Q: The target is a DUF433 domain-containing protein from Alphaproteobacteria: MLLLKRIVATPGVLGGKPRVDGTRVGVSHILAALAAGDTADEIVEALPWLSHDDIKAALLYGAYSAERPPVQAAE

The starting binder is this nanobody, numbered sequentially along its chain: QVQLQESGGGLVQSGGSLRLSCAASRNISSINYVGWYRQAPGNQRELVASITKGGTLKYVDSVKGRFTISRDIAENTVYLQMNSLNPEDTAVYYCKGILYENGILGSYWGKGTQVTVSS

Predicted starting complex, target first:
């Protein structure tokens, strides 16, 4: 997906965790904000260097990552 | 971490005015977004007005021309001036802040302040 190209992981930046390319904004923090009830509009207003496509990219990355079975469920 | 404390709520007659304050536990100029929200019984919490670090203001249509959001860096407080109040403005009003710091994005809510507008 072209949107997934917006997400990068670089050693030494956020401990190598996924982030929006060109920023230090982590995917996990965007997803946690959305889960806490923050809207994409609020996040982009708070962080105007992000776009709505960056928010969509973080969501898509989360969906891709969730295709793996959770380790706890295998117990 | 940010702690937010609302004040200034109360009982007011229709047509009256109130000024809500949202005092922050850290420098308000460093907080990326501050919004006022309200929730009437049986309804979802809704945005009323917001101000960003860069000074961009937004208002819901129902309060445009009556409410003004502002901030005072010296007092470390965001205000909501509410004029021409009517009973439909009755709700608990909440302050929400969004902070981005060191790659971490967090949001924080105050405990709310009751505004009651009698007819």
């Amino acid at each position: 997906m072209l949107l997934l190209k917006r997400i990068v992981a670089t050693p030494g930046v956020l401990g190598g965790k996924p982030r929006v390319d060109g920023t230090r904004v982590g995917v996990s923090h965007i997803l946690a904000a959305l889960a806490a009830g923050d809207t994409a509009d609020e996040i982009v207003e708070a962080l105007p260097w992000l776009s709505h496509d960056d928010i969509k990219a973080a969501l898509l990355y989360g969906a891709y990552s969730a295709e793996r079975p959770p380790v706890q469920a295998a117990e | 971490q940010v702690q937010l404390q609302e004040s200034g709520g109360g009982l007011v007659q229709s047509g009256g005015s109130l000024r809500l304050s949202c005092a922050a536990s850290r420098n308000i100029s460093s907080i990326n977004y501050v919004g006022w929200y309200r929730q009437a019984p049986g309804n979802q919490r809704e945005l009323v007005a917001s101000i960003t670090k860069g000074g961009t203001l937004k208002y819901v249509d129902s309060v445009k021309g009556r409410f003004t959001i502002s901030r005072d860096i010296a007092e470390n407080t965001v205000y909501l001036q509410m004029n021409s109040l009517n009973p439909e403005d009755t709700a608990v009003y909440y302050c929400k802040g969004i902070l981005y710091e060191n790659g971490i994005l967090g949001s924080y809510w105050g405990k709310g302040t009751q505004v009651t507008v009698s007819s």

A: Every structure and binding outcome here is computed, with no measurement behind it.

Q: Could K96Y give the binder a tighter hold on the target?

A: No, the predicted hold is far looser. K96, in the binder's CDR3 loop, forms salt bridges with target D38 and E42, while the tyrosine variant has no reliably modelled pose. This acidic patch probably needs the positive charge, so lysine stays.

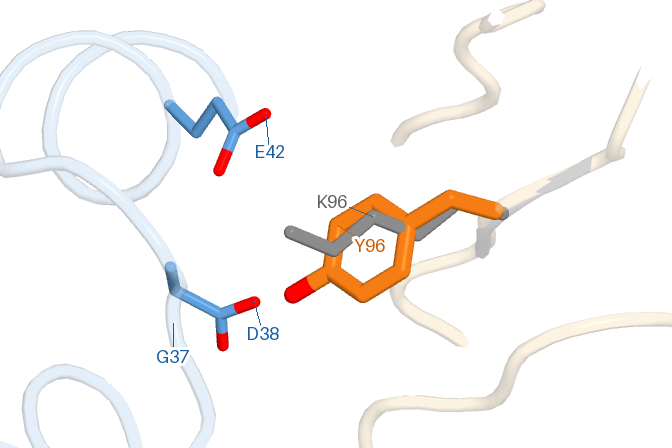
K96Y laid onto the earlier pose, with the old side chain gray, the new one orange and target G37, D38 and E42 blue. These views use one predicted model apiece and draw its polar contacts as dashes; the discussion ignores those that don't recur across predictions.

Q: Is Y33N, in CDR1, likely to hurt the interaction?

A: Yes, it is predicted to hurt badly. Tyrosine rests against target E42, E45 and A46, and with asparagine the binder cannot be placed with confidence. Asparagine may be too small to cover this stretch of helix.

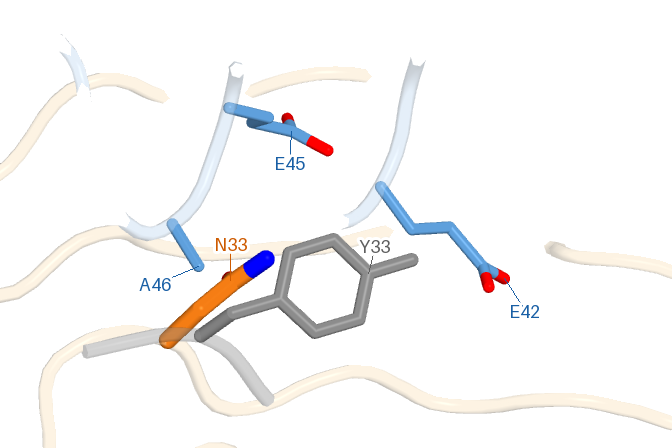
Y33N beside target E42, E45 and A46.

Q: True or false: compared with the working design, T52H changes binding very little.

A: False; predicted binding deteriorates sharply. This CDR2 position trades contact with target E45 for A46 and P48, and binder Y33 loses target E42. The bulkier ring seems to disturb neighbouring packing.

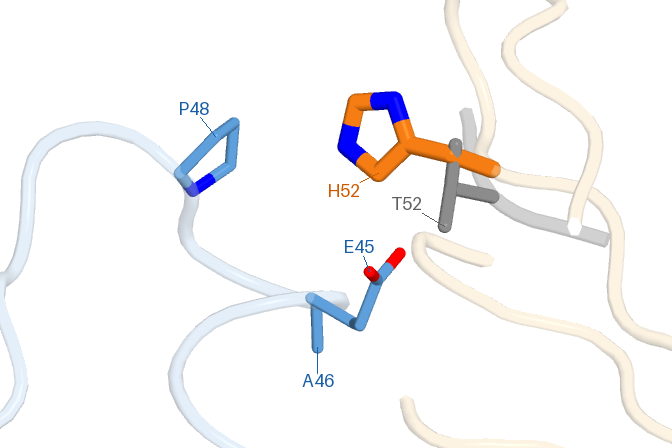
T52H with target E45, A46 and P48.

Q: Is Y100G, in CDR3, likely to make the binder stickier?

A: No, it is expected to be less sticky. Tyrosine hydrogen-bonds to the backbone of target R24 and lies against V25, L47 and W49. Glycine only grazes L47, presumably leaving that hydrophobic patch uncovered.

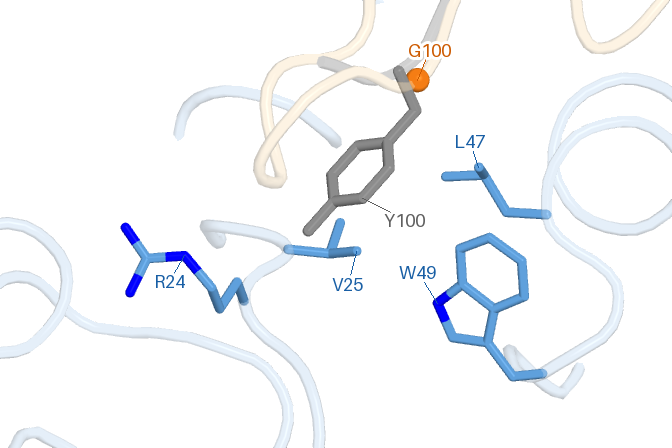
Y100G with target R24, V25, L47 and W49.

Q: Does a variant with G103P and I104T in CDR3 outperform the working design?

A: Yes, it outperforms in the predictions, and both substitutions are kept. Proline retains the backbone hydrogen bond to target H29 and adds packing against L14 and H29, while threonine gives up isoleucine's contact with H29. Elsewhere, binder N102 gains packing and a hydrogen bond with target R24, and binder L105 loses target I43. Proline may steady the loop, but neither substitution can be credited alone.

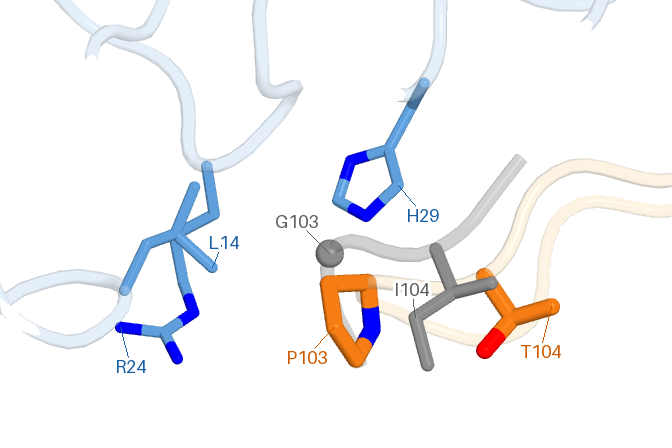
G103P and I104T near target L14, R24 and H29.

Q: Could N102L tighten the hold?

A: No, the modelled hold is looser. Leucine still touches target R24, but its side chain cannot make asparagine's hydrogen bond, and binder P103 loses its packing against target H29. Either loss could contribute.

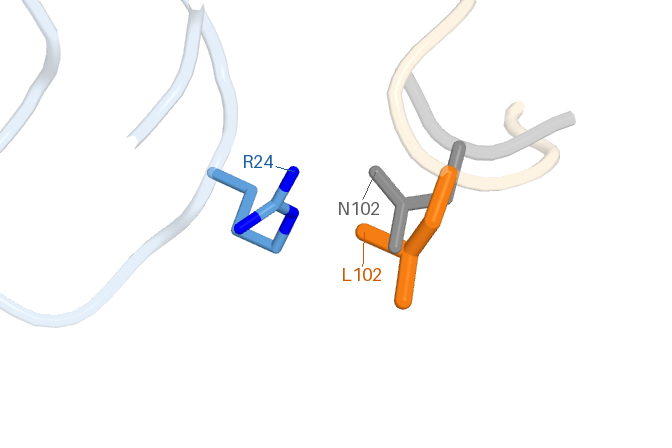
N102L beside target R24.

Q: Are N32L and N102Y together likely to hurt the interaction?

A: Yes, severely, according to the prediction. Binder N32, in CDR1, hydrogen-bonds to the backbone of target A46, and binder N102 to target R24. The variant has no trustworthy pose, and this step cannot show which substitution does the damage.

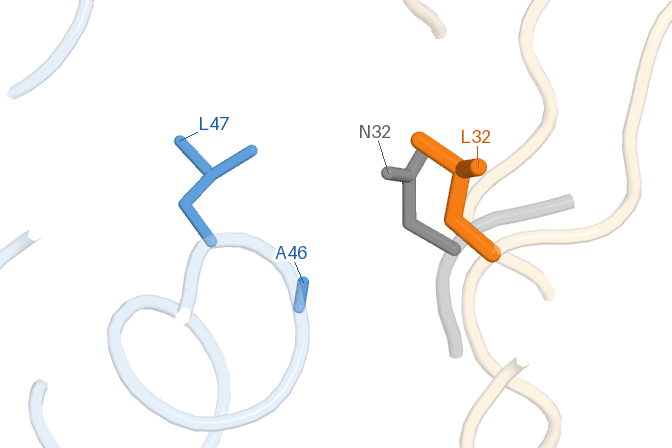
N32L laid onto the earlier pose, near target A46 and L47.

Q: True or false: Y33W changes binding very little.

A: True, as computed, so tyrosine stays. Tryptophan covers the same target residues, E42, E45 and A46, and adds a hydrogen bond to E45 without clear benefit. Given the asparagine result, broad aromatic coverage seems to be what counts.

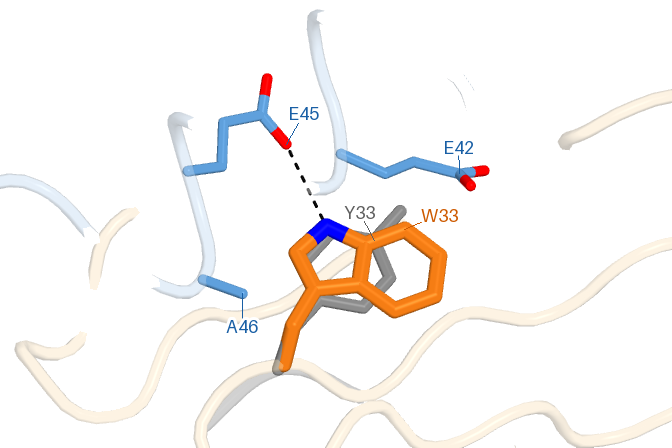
Y33W against target E42, E45 and A46.

Q: Is S107Y, in CDR3, likely to make the binder stickier?

A: No, it is predicted to be much less sticky. Serine hydrogen-bonds to target D38, whereas tyrosine leaves the pose uncertain. Its hydroxyl sits at the end of a large ring that may not fit here.

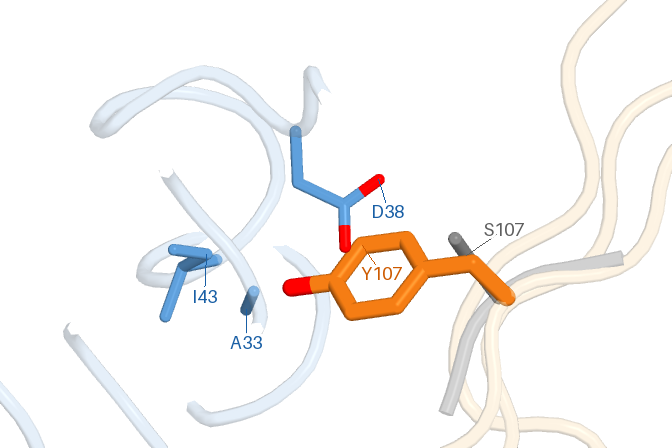
S107Y laid onto the earlier pose, near target A33, D38 and I43.

Q: Does the Y100W variant outperform the working design?

A: Yes, its predicted binding is better, and it becomes the working design. Tryptophan keeps tyrosine's contacts with target V25, L47 and W49 and also reaches R24 and H29. Binder L105 takes over from P103 in packing against target H29. The larger ring system probably fills the patch more completely.

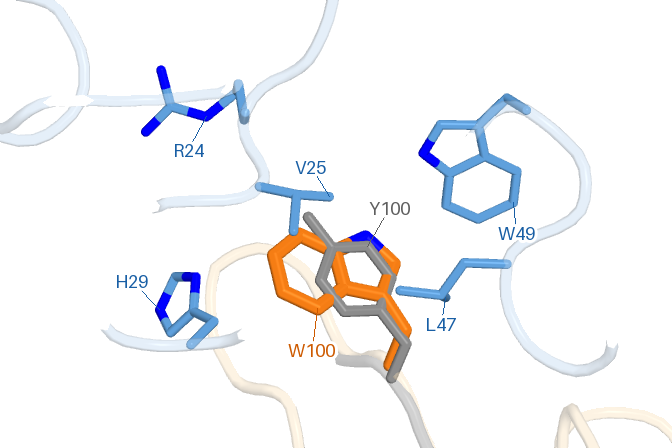
Y100W among target R24, V25, H29, L47 and W49.

Q: Could S107L give a tighter hold?

A: No, the computed hold is far looser. Leucine cannot replace serine's hydrogen bond to target D38, and no dependable pose emerges. As with tyrosine, greasy bulk beside a charged residue is a plausible cause.

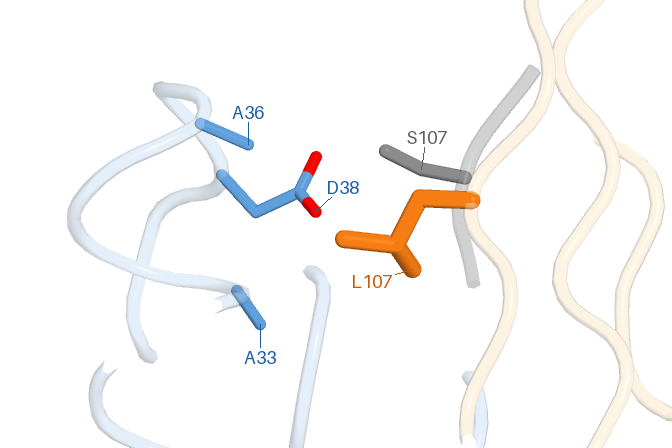
S107L near target A33, A36 and D38.

Q: Is K58H, in CDR2, likely to hurt the interaction?

A: Yes, the expected damage is large. Lysine lies against target E45 and forms a salt bridge with it. Histidine makes no lasting contact, and the binder shifts position. Being shorter and mostly uncharged, it probably cannot anchor that glutamate.

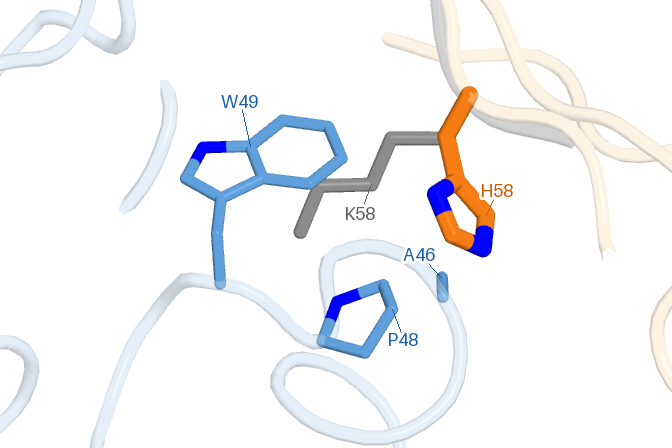
K58H with the old binder laid onto the new pose, near target A46, P48 and W49.

Q: True or false: W100F changes binding very little.

A: False; modelled binding deteriorates. Phenylalanine keeps target V25, L47 and W49 but no longer reaches R24 or H29. This suggests that tryptophan's extra reach matters, beyond simply being aromatic.

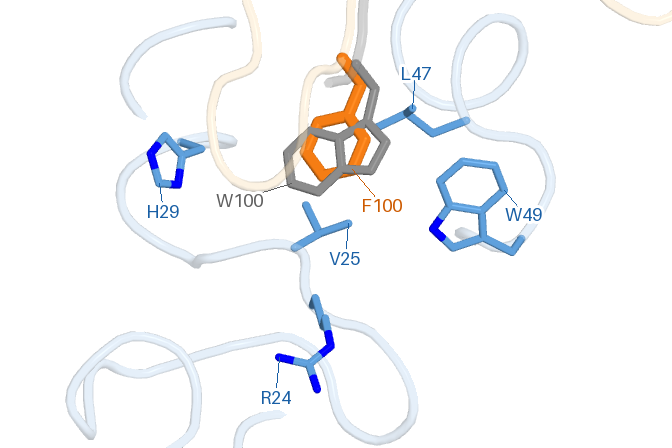
W100F among target R24, V25, H29, L47 and W49.

Q: Are K58Y and L105P together likely to make the binder stickier?

A: No, the prediction is far less sticky. The pair removes the lysine that pairs with target E45 and the CDR3 leucine that touches target H29 and L47, and no convincing pose remains. Proline might also distort the loop, but the effects cannot be separated.

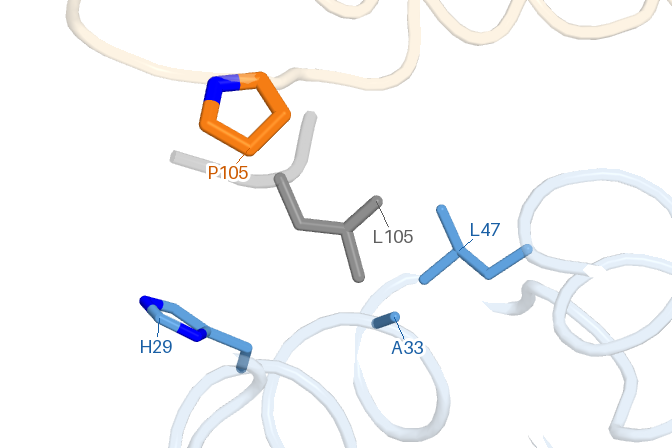
L105P laid onto the earlier pose, near target H29, A33 and L47.

Q: Does the P103D variant outperform the working design?

A: Yes, it is predicted to bind better, and the substitution carries forward. Aspartate keeps the contact with target L14 and the backbone hydrogen bond to H29, and adds a salt bridge to R24. Binder N102 lets go of that arginine, so the charge pair apparently more than repays the loss.

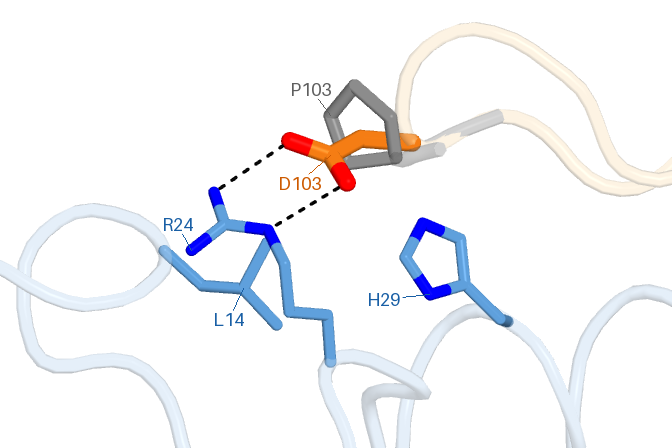
P103D with target L14, R24 and H29.

Q: Could D103Y with S107N tighten the hold?

A: No, the predicted hold is much looser. Tyrosine keeps the backbone bond to target H29 and leans on R24, but loses the salt bridge and the L14 contact. Asparagine still hydrogen-bonds to target D38 and also packs against it. The lost charge is a reasonable suspect, though this step does not isolate it.

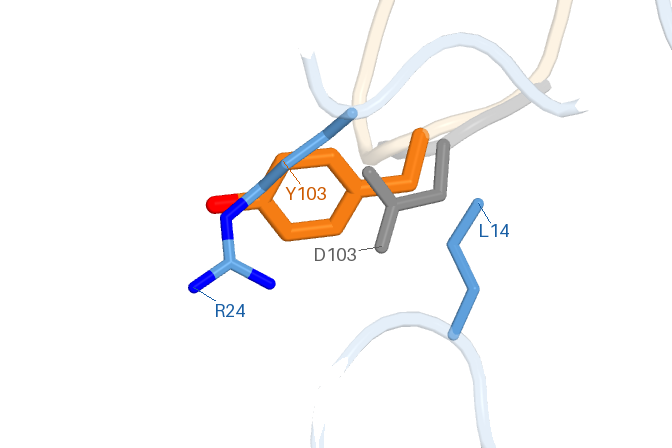
D103Y near target L14 and R24.

Q: Is Y33W likely to hurt the present working design?

A: No, the predicted interaction stays about the same, and tyrosine remains. Tryptophan again covers target E42, E45 and A46 and hydrogen-bonds to E45, while binder L105 gains target A33. Extra contacts do not necessarily improve a design.

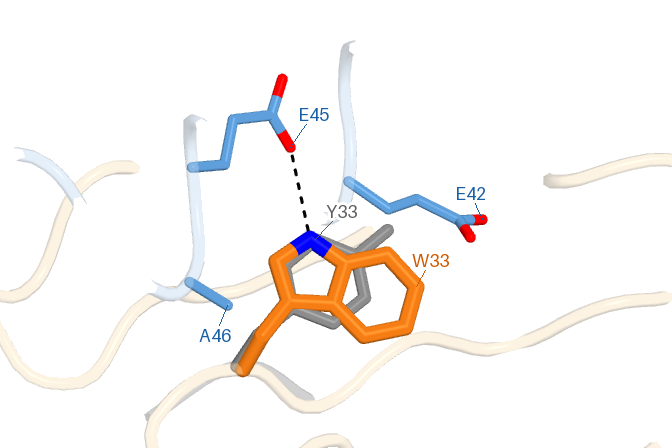
Y33W beside target E42, E45 and A46.

Q: Which design is best overall?

A: The one carrying Y100W, G103D and I104T, which has a confidently modelled interface and is predicted to bind far better than the start: QVQLQESGGGLVQSGGSLRLSCAASRNISSINYVGWYRQAPGNQRELVASITKGGTLKYVDSVKGRFTISRDIAENTVYLQMNSLNPEDTAVYYCKGILWENDTLGSYWGKGTQVTVSS

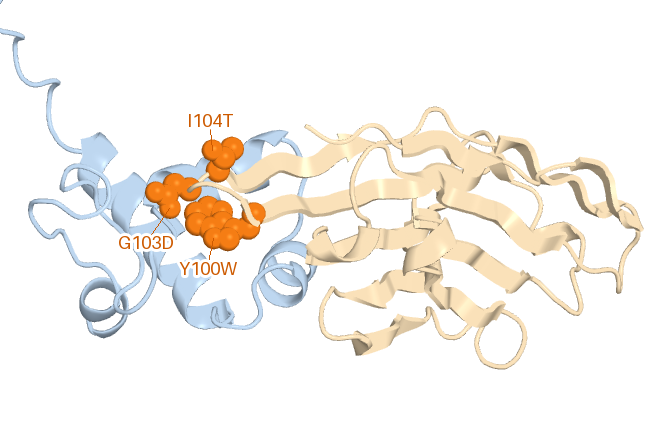
The final complex, with the target pale blue, the binder pale orange and side chains that differ from the start as orange spheres.

Q: What does this target want from a binder?

A: The predictions favor complementary charges: binder K96 facing target D38 and E42, binder K58 facing target E45, and binder D103 facing target R24. They also favor broad aromatic side chains, with tryptophan at binder position 100 over target V25, L47 and W49, and tyrosine or tryptophan at binder position 33 against the helix bearing E42, E45 and A46.

Small hydroxyl-bearing residues appear to suit binder positions 52 and 107. Binder N32, Y37, I98 and L105 complete the modelled interface, though none is changed on its own. The predictions argue against removing the salt bridges, shrinking the aromatics, or adding bulk at binder T52 and S107.